Client: The target is a bacterial nucleoside 2-deoxyribosyltransferase.

Target sequence: MDVSIVRPIFVSRPTWVPPQHRSGLDNFKKLLGAHGLEPRSVGVTDHPSQAPLDEVIKLMGRCYGAIILGIPQIEVQSGKLKGDEITSPFSLGTEWNHIEAALAYSLQLPVLVIHDVTVGRGIFDRGAANAFIYAVDFSSDAWALTSNISGALAAWCDRLKPE

Starting binder: QRLSSFEFILEVDGKEFVLDFKVKDNGSATASIESDKGKVEAAAFVRSSNNKISVVARYLKNGESKLTVYDFDPEREGNKLYASVKDDQ

Predicted structure:
Amino acid sequence: MDVSIVRPIFVSRPTWVPPQHRSGLDNFKKLLGAHGLEPRSVGVTDHPSQAPLDEVIKLMGRCYGAIILGIPQIEVQSGKLKGDEITSPFSLGTEWNHIEAALAYSLQLPVLVIHDVTVGRGIFDRGAANAFIYAVDFSSDAWALTSNISGALAAWCDRLKPE
Amino acid sequence: QRLSSFEFILEVDGKEFVLDFKVKDNGSATASIESDKGKVEAAAFVRSSNNKISVVARYLKNGESKLTVYDFDPEREGNKLYASVKDDQ
Repeated sequence: MDVSIVRPIFVSRPTWVPPQHRSGLDNFKKLLGAHGLEPRSVGVTDHPSQAPLDEVIKLMGRCYGAIILGIPQIEVQSGKLKGDEITSPFSLGTEWNHIEAALAYSLQLPVLVIHDVTVGRGIFDRGAANAFIYAVDFSSDAWALTSNISGALAAWCDRLKPE
Repeated sequence: QRLSSFEFILEVDGKEFVLDFKVKDNGSATASIESDKGKVEAAAFVRSSNNKISVVARYLKNGESKLTVYDFDPEREGNKLYASVKDDQ
């Protein structure tokens, strides 16, 4: 009987996901499983039901790497950005994405960032985490099966901490 | 050495889809096929330590998009891998 080694990884994601994005994210979880990865999240897989900072740090200490999922949470239709009128709608993820990304980076975990094409700012802007930020259409149920994402995940897996 | 290529054959509702995978150095591969029989999209990962293969395949069943993970051991099955979608999948 073959025994697979399962490596826990920290996944930064909100507890609520827009209905149109759920199928693609469930399928991404299956791809993680195919790589022998067990996604762990405070408030989703690891309770208590809230995500205090100490619990995040404790969980990250047991993880081999981190994935940051920029899932739309706030839809911005209008307003001002640095004094300029917002003329094109966009979305923001949870503010916890940025906190958890910074913690993962400071703990020297390999970080992979994947976000919906409508989600920007902070960790999701180009240059914030250098070469490992990927924009996808989360409404596609097969976004994880594209060559770019499949390759990015495999490359990130090669950077995971041993054992 | 990691396996560099393999063939995956998926049968959905009596229809065969043949996908040829060319494996990149990091062990990842993707393949898709679209014909008048339907469409299958897949991603695969070949483990460097033992060449075991996981294939994540997306296909249509009864008009619904389905995604299934298939695990293979090439030492037992060779590099021509077969799976069939059952009626209750």

Consultant: Every structure and binding effect discussed here is a computational prediction, with no experimental measurement involved.

Client: The first step is p.Ser28Gln. The binder's Ser28, in strand 3, only grazes the target's Ser150, Gly151 and Ala154. What happens?

Consultant: The substitution is computed to be unfavorable, so the starting design remains the running best. The variant has no reliable placement on the target. There may be too little room for glutamine against this helix.

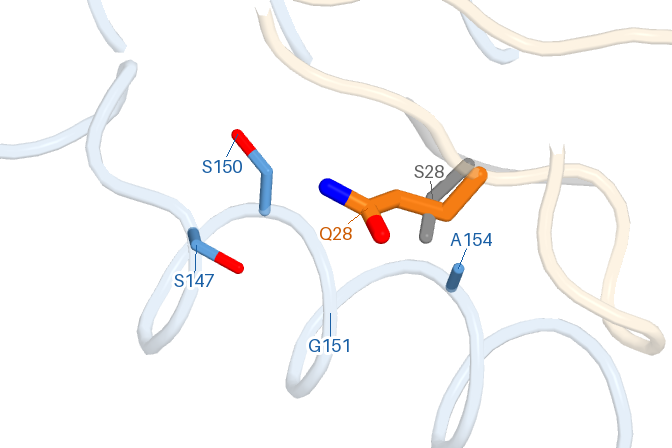
Close-up of p.Ser28Gln, with the old side chain gray, the new one orange, and target residues Ser147, Ser150, Gly151 and Ala154 blue. The close-ups each come from a single predicted structure, whose polar contacts are dashed; the text counts only contacts that most of the models share.

Client: What about p.Arg58Ala with p.Asp73Lys? Arg58, in strand 5, lies against the target's Asp141 and Ala142 and forms a salt bridge with Asp141. Asp73, in a loop, makes no lasting contact.

Consultant: The pair is predicted to bind worse, and its position on the target is uncertain. Losing the salt bridge is a plausible cause, though the charge reversal at binder position 73 could contribute.

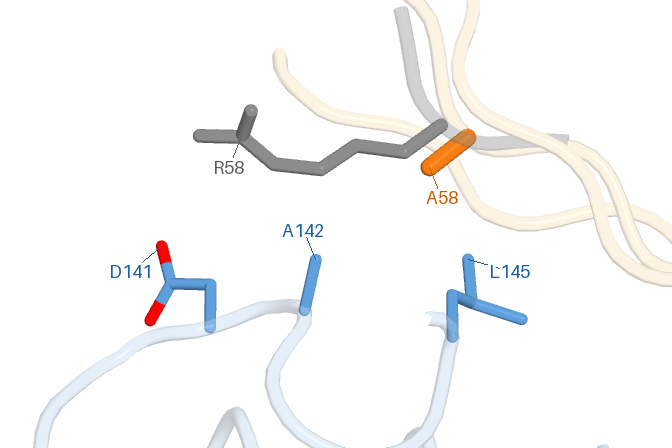
The p.Arg58Ala site with target residues Asp141, Ala142 and Leu145.

Client: Next is p.Ala42Leu, in strand 4, where alanine just brushes the target's Leu145.

Consultant: It comes out far behind in the prediction, without a dependable binding arrangement. A hydrophobic neighbor does not guarantee room for leucine, and the extra bulk may disturb how the binder's sheet sits.

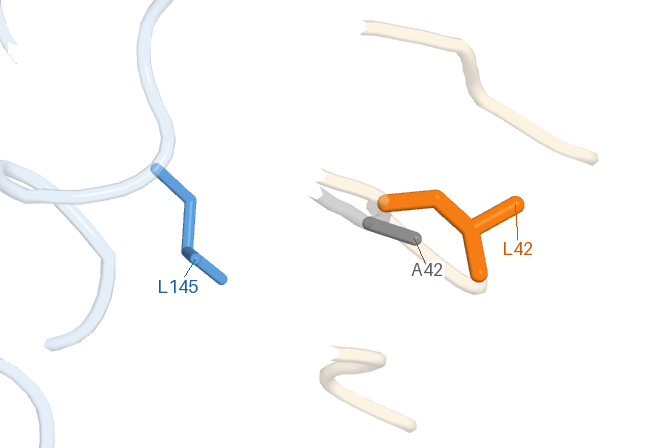
The p.Ala42Leu site with target residue Leu145.

Client: And p.Ala43Arg? This adjacent alanine rests against the target's Leu145.

Consultant: That is predicted to be strongly deleterious, and no convincing complex emerges. A long, charged side chain probably fits poorly where a methyl group meets a hydrophobic surface.

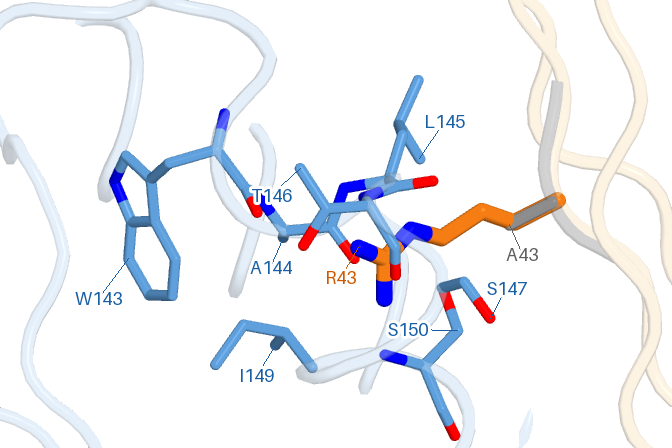
The p.Ala43Arg variant laid onto the earlier pose, near target residues Leu145, Thr146 and Ser147.

Client: Now p.Ser54Pro with p.Leu67Ile. Ser54, in strand 5, touches the target's Ala34 and hydrogen-bonds to its backbone. Leu67, in strand 6, contacts the target's Asn27, Lys30 and Leu145, with a backbone hydrogen bond to Lys30.

Consultant: Together they are predicted to be neutral and are not kept. Pro54 still touches Ala34, and Ile67 retains Asn27 and Lys30. The Leu145 contact and both hydrogen bonds disappear, as does the bond from the binder's Arg47 to Ala34. Those hydrogen bonds may contribute little, or the losses may be offset.

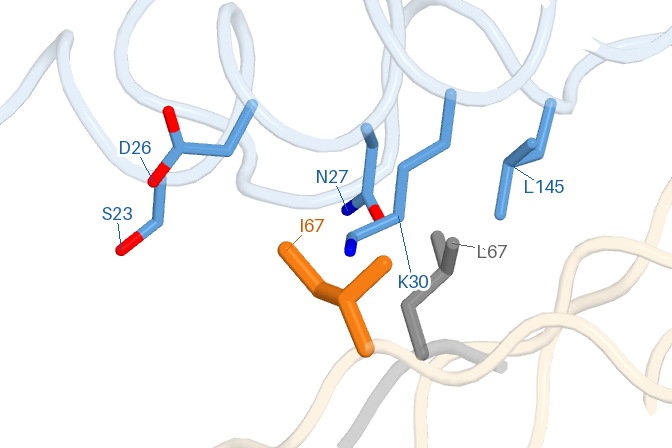
The p.Leu67Ile site with target residues Asn27, Lys30 and Leu145.

Client: How does p.Ser4Pro fare? Ser4 is in a binder loop, with no consistent target contact.

Consultant: The prediction is essentially unchanged, so serine stays. Proline makes no regular contact either, which suggests that stiffening this loop matters little to the interface.

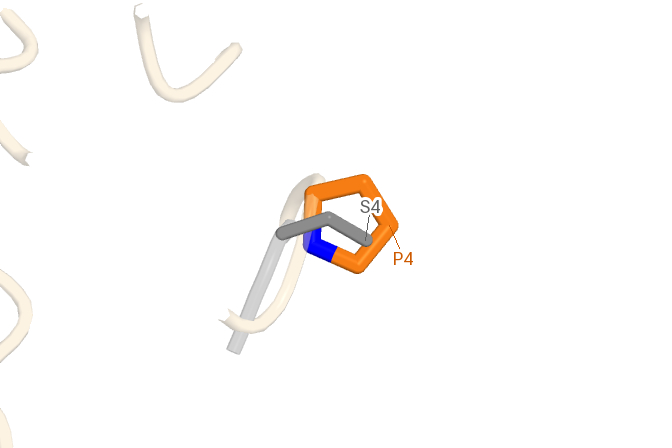
The p.Ser4Pro site, with no target residue close enough to be drawn.

Client: Then p.Arg47Gln, in strand 4. The arginine hydrogen-bonds to the backbone of the target's Ala34.

Consultant: This is also predicted to be neutral and is not adopted. Gln47 has no stable partner on the target, so that hydrogen bond appears dispensable in the starting design.

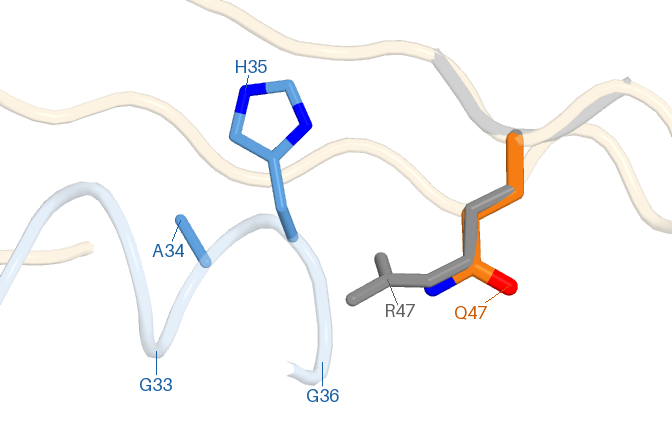
The p.Arg47Gln site with target residues Gly33, Ala34, His35 and Gly36.

Client: What of p.Leu67Phe? Again, the leucine meets the target's Asn27, Lys30 and Leu145, with its backbone bonded to Lys30.

Consultant: This comes out ahead in the prediction and becomes the running best. Phe67 keeps all those interactions and also reaches the target's Ala142. The broad ring probably fills the space between Leu145 and the hydrocarbon part of Lys30 more completely.

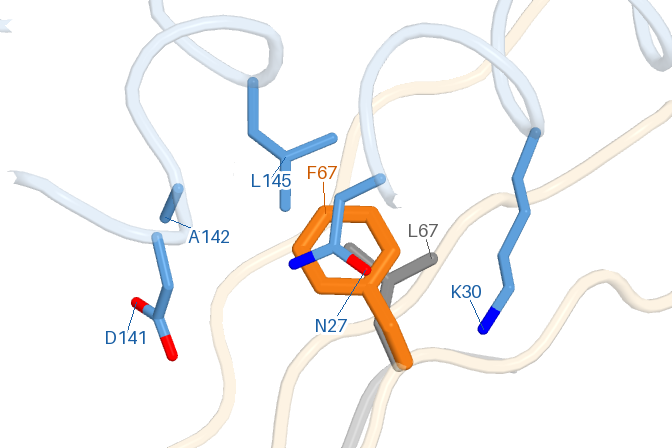
The p.Leu67Phe site with target residues Asn27, Lys30, Ala142 and Leu145.

Client: On that design, consider p.Ser54Lys with p.Phe67Met. Ser54 now simply touches the target's Ala34, while Phe67 has the contacts you just described.

Consultant: The combination is computed to be unfavorable. Lys54 still touches Ala34, but Met67 gives up Ala142 while retaining the other contacts, and the binder's Arg47 loses its bond to Ala34. Flexible methionine may fill the site less well than a ring, but this step cannot separate the two substitutions.

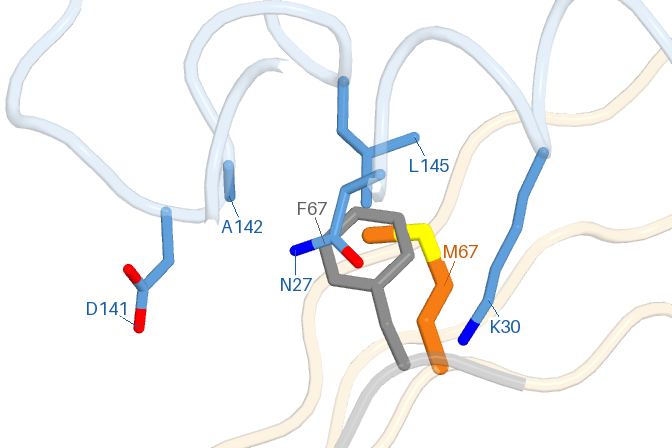
The p.Phe67Met site with target residues Asn27, Lys30, Ala142 and Leu145.

Client: And p.Ser54Lys alone, replacing that same serine against the target's Ala34?

Consultant: It is predicted to be beneficial, so the running best now carries Lys54 and Phe67. Lysine stays against Ala34, and the binder's Val69 gains contact there too. Meanwhile, the binder's Asn26 lets go of the target's Gly151 and Ala154, and Arg47 loses its Ala34 bond. These mixed changes do not clearly explain the gain, but the result points to methionine as the liability in the previous pair.

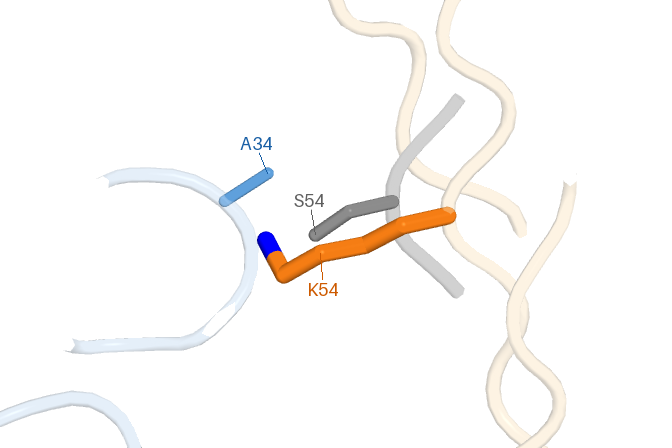
The p.Ser54Lys site with target residue Ala34.

Client: Next come p.Val56Lys and p.Arg58Lys, both in strand 5. Val56 sits against the target's Leu31 and Leu145. Arg58 pairs with Asp141 and touches Ala142.

Consultant: This variant is predicted to bind much worse and has no trustworthy placement. Burying a charge between two leucines is the likely problem, although lysine may also replace arginine poorly at Asp141.

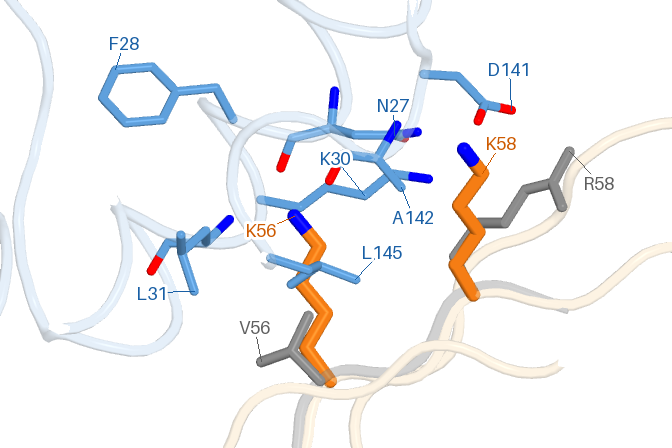
The p.Val56Lys and p.Arg58Lys variant laid onto the earlier pose, near target residues Leu31, Asp141, Ala142 and Leu145.

Client: What about p.Arg47Lys? In the running best, Arg47 forms a salt bridge with the target's Asp2.

Consultant: It comes out behind in the prediction. Lys47 holds no steady contact, and the binder's Val69 loses Ala34. Arginine's reach and forked hydrogen-bonding tip may matter beyond its charge. Glutamine was tolerated earlier, but in a design without this salt bridge.

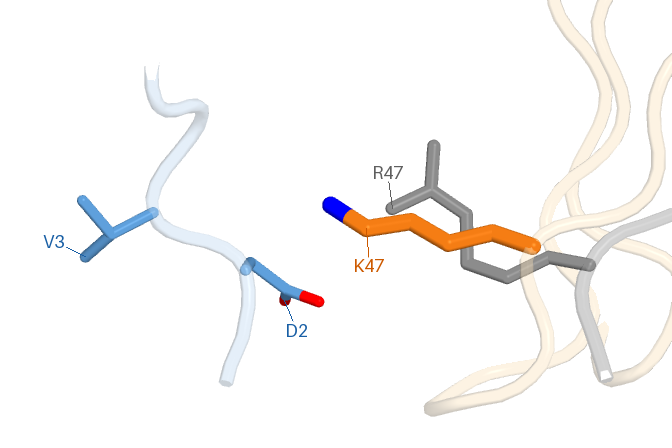
The p.Arg47Lys site with target residues Asp2 and Val3.

Client: Now p.Phe67Pro. The ring currently lies against the target's Asn27, Lys30 and Leu145.

Consultant: The change is computed to be highly unfavorable, leaving the binding arrangement unresolved. Proline removes the large packing surface and the backbone NH, so it probably both empties the site and distorts strand 6.

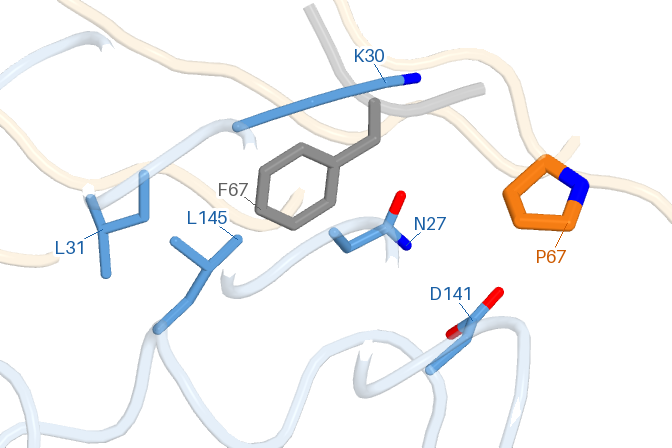
The p.Phe67Pro variant laid onto the earlier pose, near target residues Asn27, Lys30 and Leu145.

Client: How about p.Ala42Leu with p.Arg47Thr? Ala42 skims the target's Leu145, and Arg47 has its salt bridge to Asp2.

Consultant: The pair is predicted to be strongly deleterious. The binder shifts, leaving Leu42 without a regular partner and Thr47 only grazing the target's Asp158. The binder's Phe45 trades His35 for Ala154, Arg58 gains Leu145 and Phe67 gains Leu31, while Lys54 loses Ala34 and Ser65 loses its hydrogen bond to Asp141. Leu42 is a suspect, given its earlier result alone, but the lost salt bridge may add to the damage.

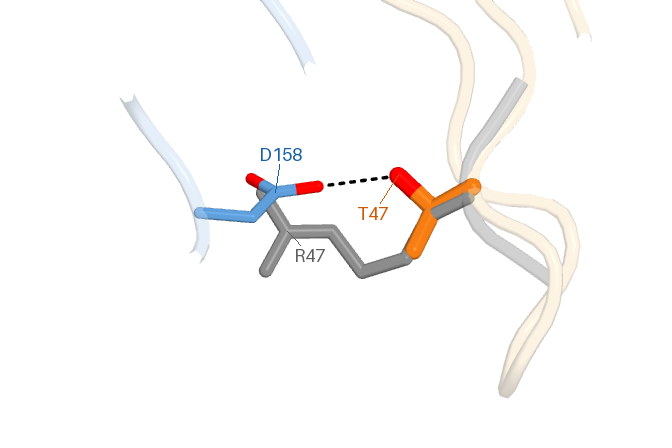
The p.Arg47Thr site with target residue Asp158, showing the old binder laid onto the new pose.

Client: Then p.Phe45Leu, in strand 4, where phenylalanine contacts the target's Leu31 and His35.

Consultant: It is predicted to bind worse. Leu45 keeps His35 and picks up Ala34 but loses Leu31, and the binder's Val69 comes off Ala34. Leucine seems too small to span Leu31 and His35 as a ring does.

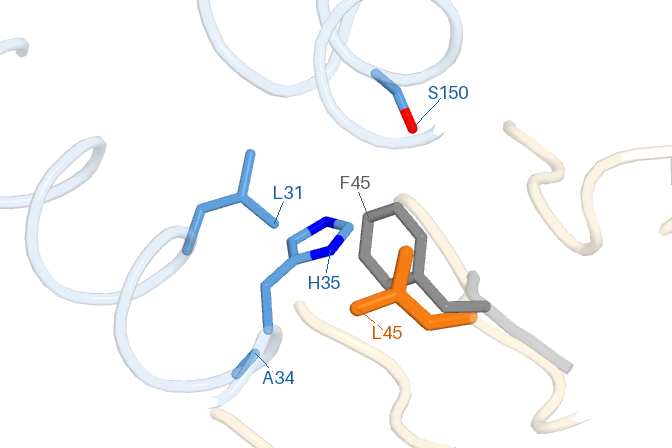
The p.Phe45Leu site with target residues Leu31, Ala34 and His35.

Client: And p.Phe45Trp, replacing the same ring on the target's Leu31 and His35?

Consultant: That comes out about level in the prediction, so Phe45 stays. Trp45 keeps both contacts, reaches the target's Ser150 and Ala154, and hydrogen-bonds to the Ser150 backbone. The binder's Lys54 also gains a bond to the Ala34 backbone. Covering Leu31 and His35 may be what counts, since the extra interactions bring no clear benefit.

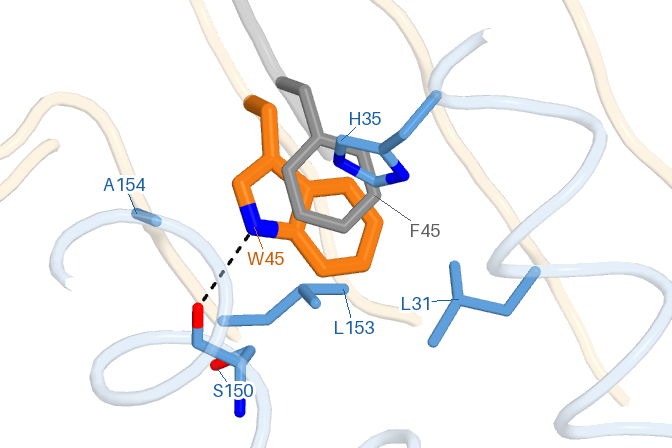
The p.Phe45Trp site with target residues Leu31, His35, Ser150 and Ala154.

Client: What about p.Arg47Lys with p.Phe67Ile? Arg47 pairs with the target's Asp2, and Phe67 covers Asn27, Lys30 and Leu145.

Consultant: They come out far behind in the prediction. Lys47 again finds no lasting partner. Ile67 touches Asn27 and Lys30 and makes a backbone hydrogen bond to Lys30, but misses Leu145. The drop exceeds that for Lys47 alone, suggesting that isoleucine is a poor stand-in for the ring.

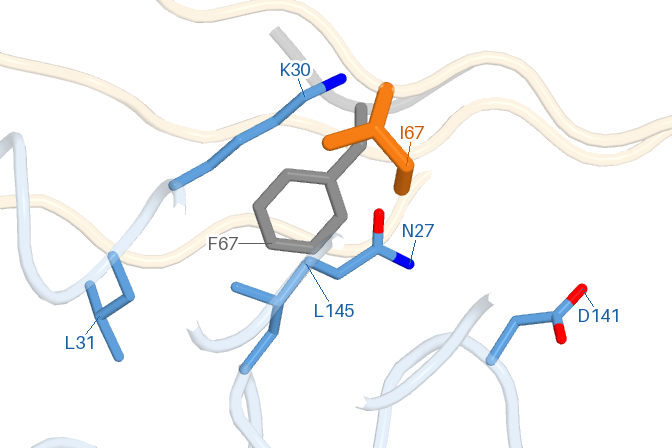
The p.Phe67Ile site with target residues Asn27, Lys30 and Leu145.

Client: Consider p.Asn50Thr with p.Val56Pro. Asn50, in a loop, has no steady target contact, and Val56 lies against the target's Leu31 and Leu145.

Consultant: This pair is computed to be favorable and becomes the running best. Thr50 lightly touches the target's Asp2, and Pro56 keeps both leucine contacts. The binder's Phe45 gains Ala34 and Arg47 gains His35, while Ala43 loses Leu145. Proline's compact, nonpolar ring may suit the leucines and subtly reseat the sheet, but neither substitution can be credited separately.

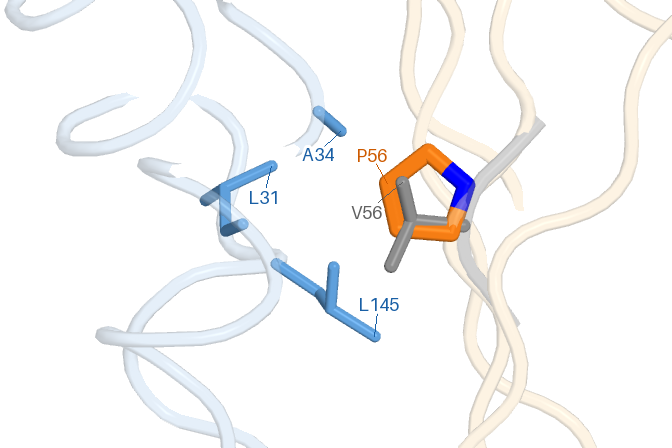
The p.Val56Pro site with target residues Leu31, Ala34 and Leu145.

Client: Which design is best overall?

Consultant: The one carrying p.Asn50Thr, p.Ser54Lys, p.Val56Pro and p.Leu67Phe. It is predicted to bind far better than the starting design, and its interface is modelled with confidence.

Final binder: QRLSSFEFILEVDGKEFVLDFKVKDNGSATASIESDKGKVEAAAFVRSSTNKIKVPARYLKNGESKFTVYDFDPEREGNKLYASVKDDQ

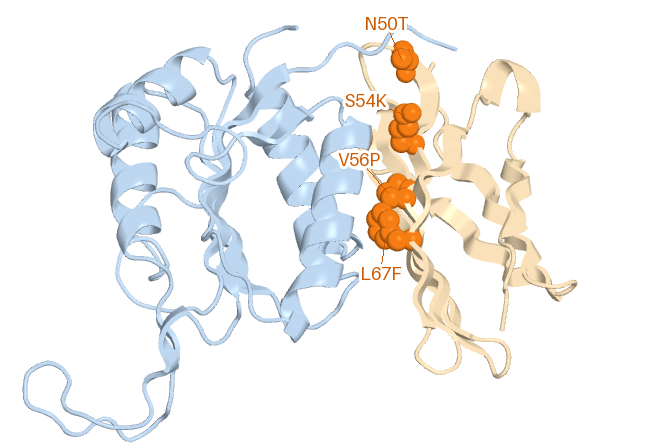
The whole final complex, with the target pale blue, the binder pale orange, and side chains that differ from the start as orange spheres.

Client: So what does this target want from a binder?

Consultant: The predictions favor a sheet that covers the target's helical surface around Leu31, Ala34 and Leu145. Binder position 67 does best with phenylalanine against Asn27, Lys30 and Leu145. Position 45 wants an aromatic ring across Leu31 and His35, with tryptophan offering no clear advantage. Position 56 suits a compact nonpolar residue between the two leucines, while Lys54 and Val69 lie against Ala34.

Around that core, the favored design places polar groups. The binder's Arg58 and Ser65 engage the target's Asp141, and Lys24 hydrogen-bonds to Ser147, which Thr30 also touches. Arg47 ends up pairing with the target's Glu163 and bonding to the backbones of Ile5 and His35, though its partners vary between designs.

The predictions argue against enlarging binder positions 28, 42 and 43, shrinking the rings at 45 and 67, or putting lysine at 47. With less certainty, because those substitutions came in pairs, they also discourage a charge at 56 and the loss of arginine at 58.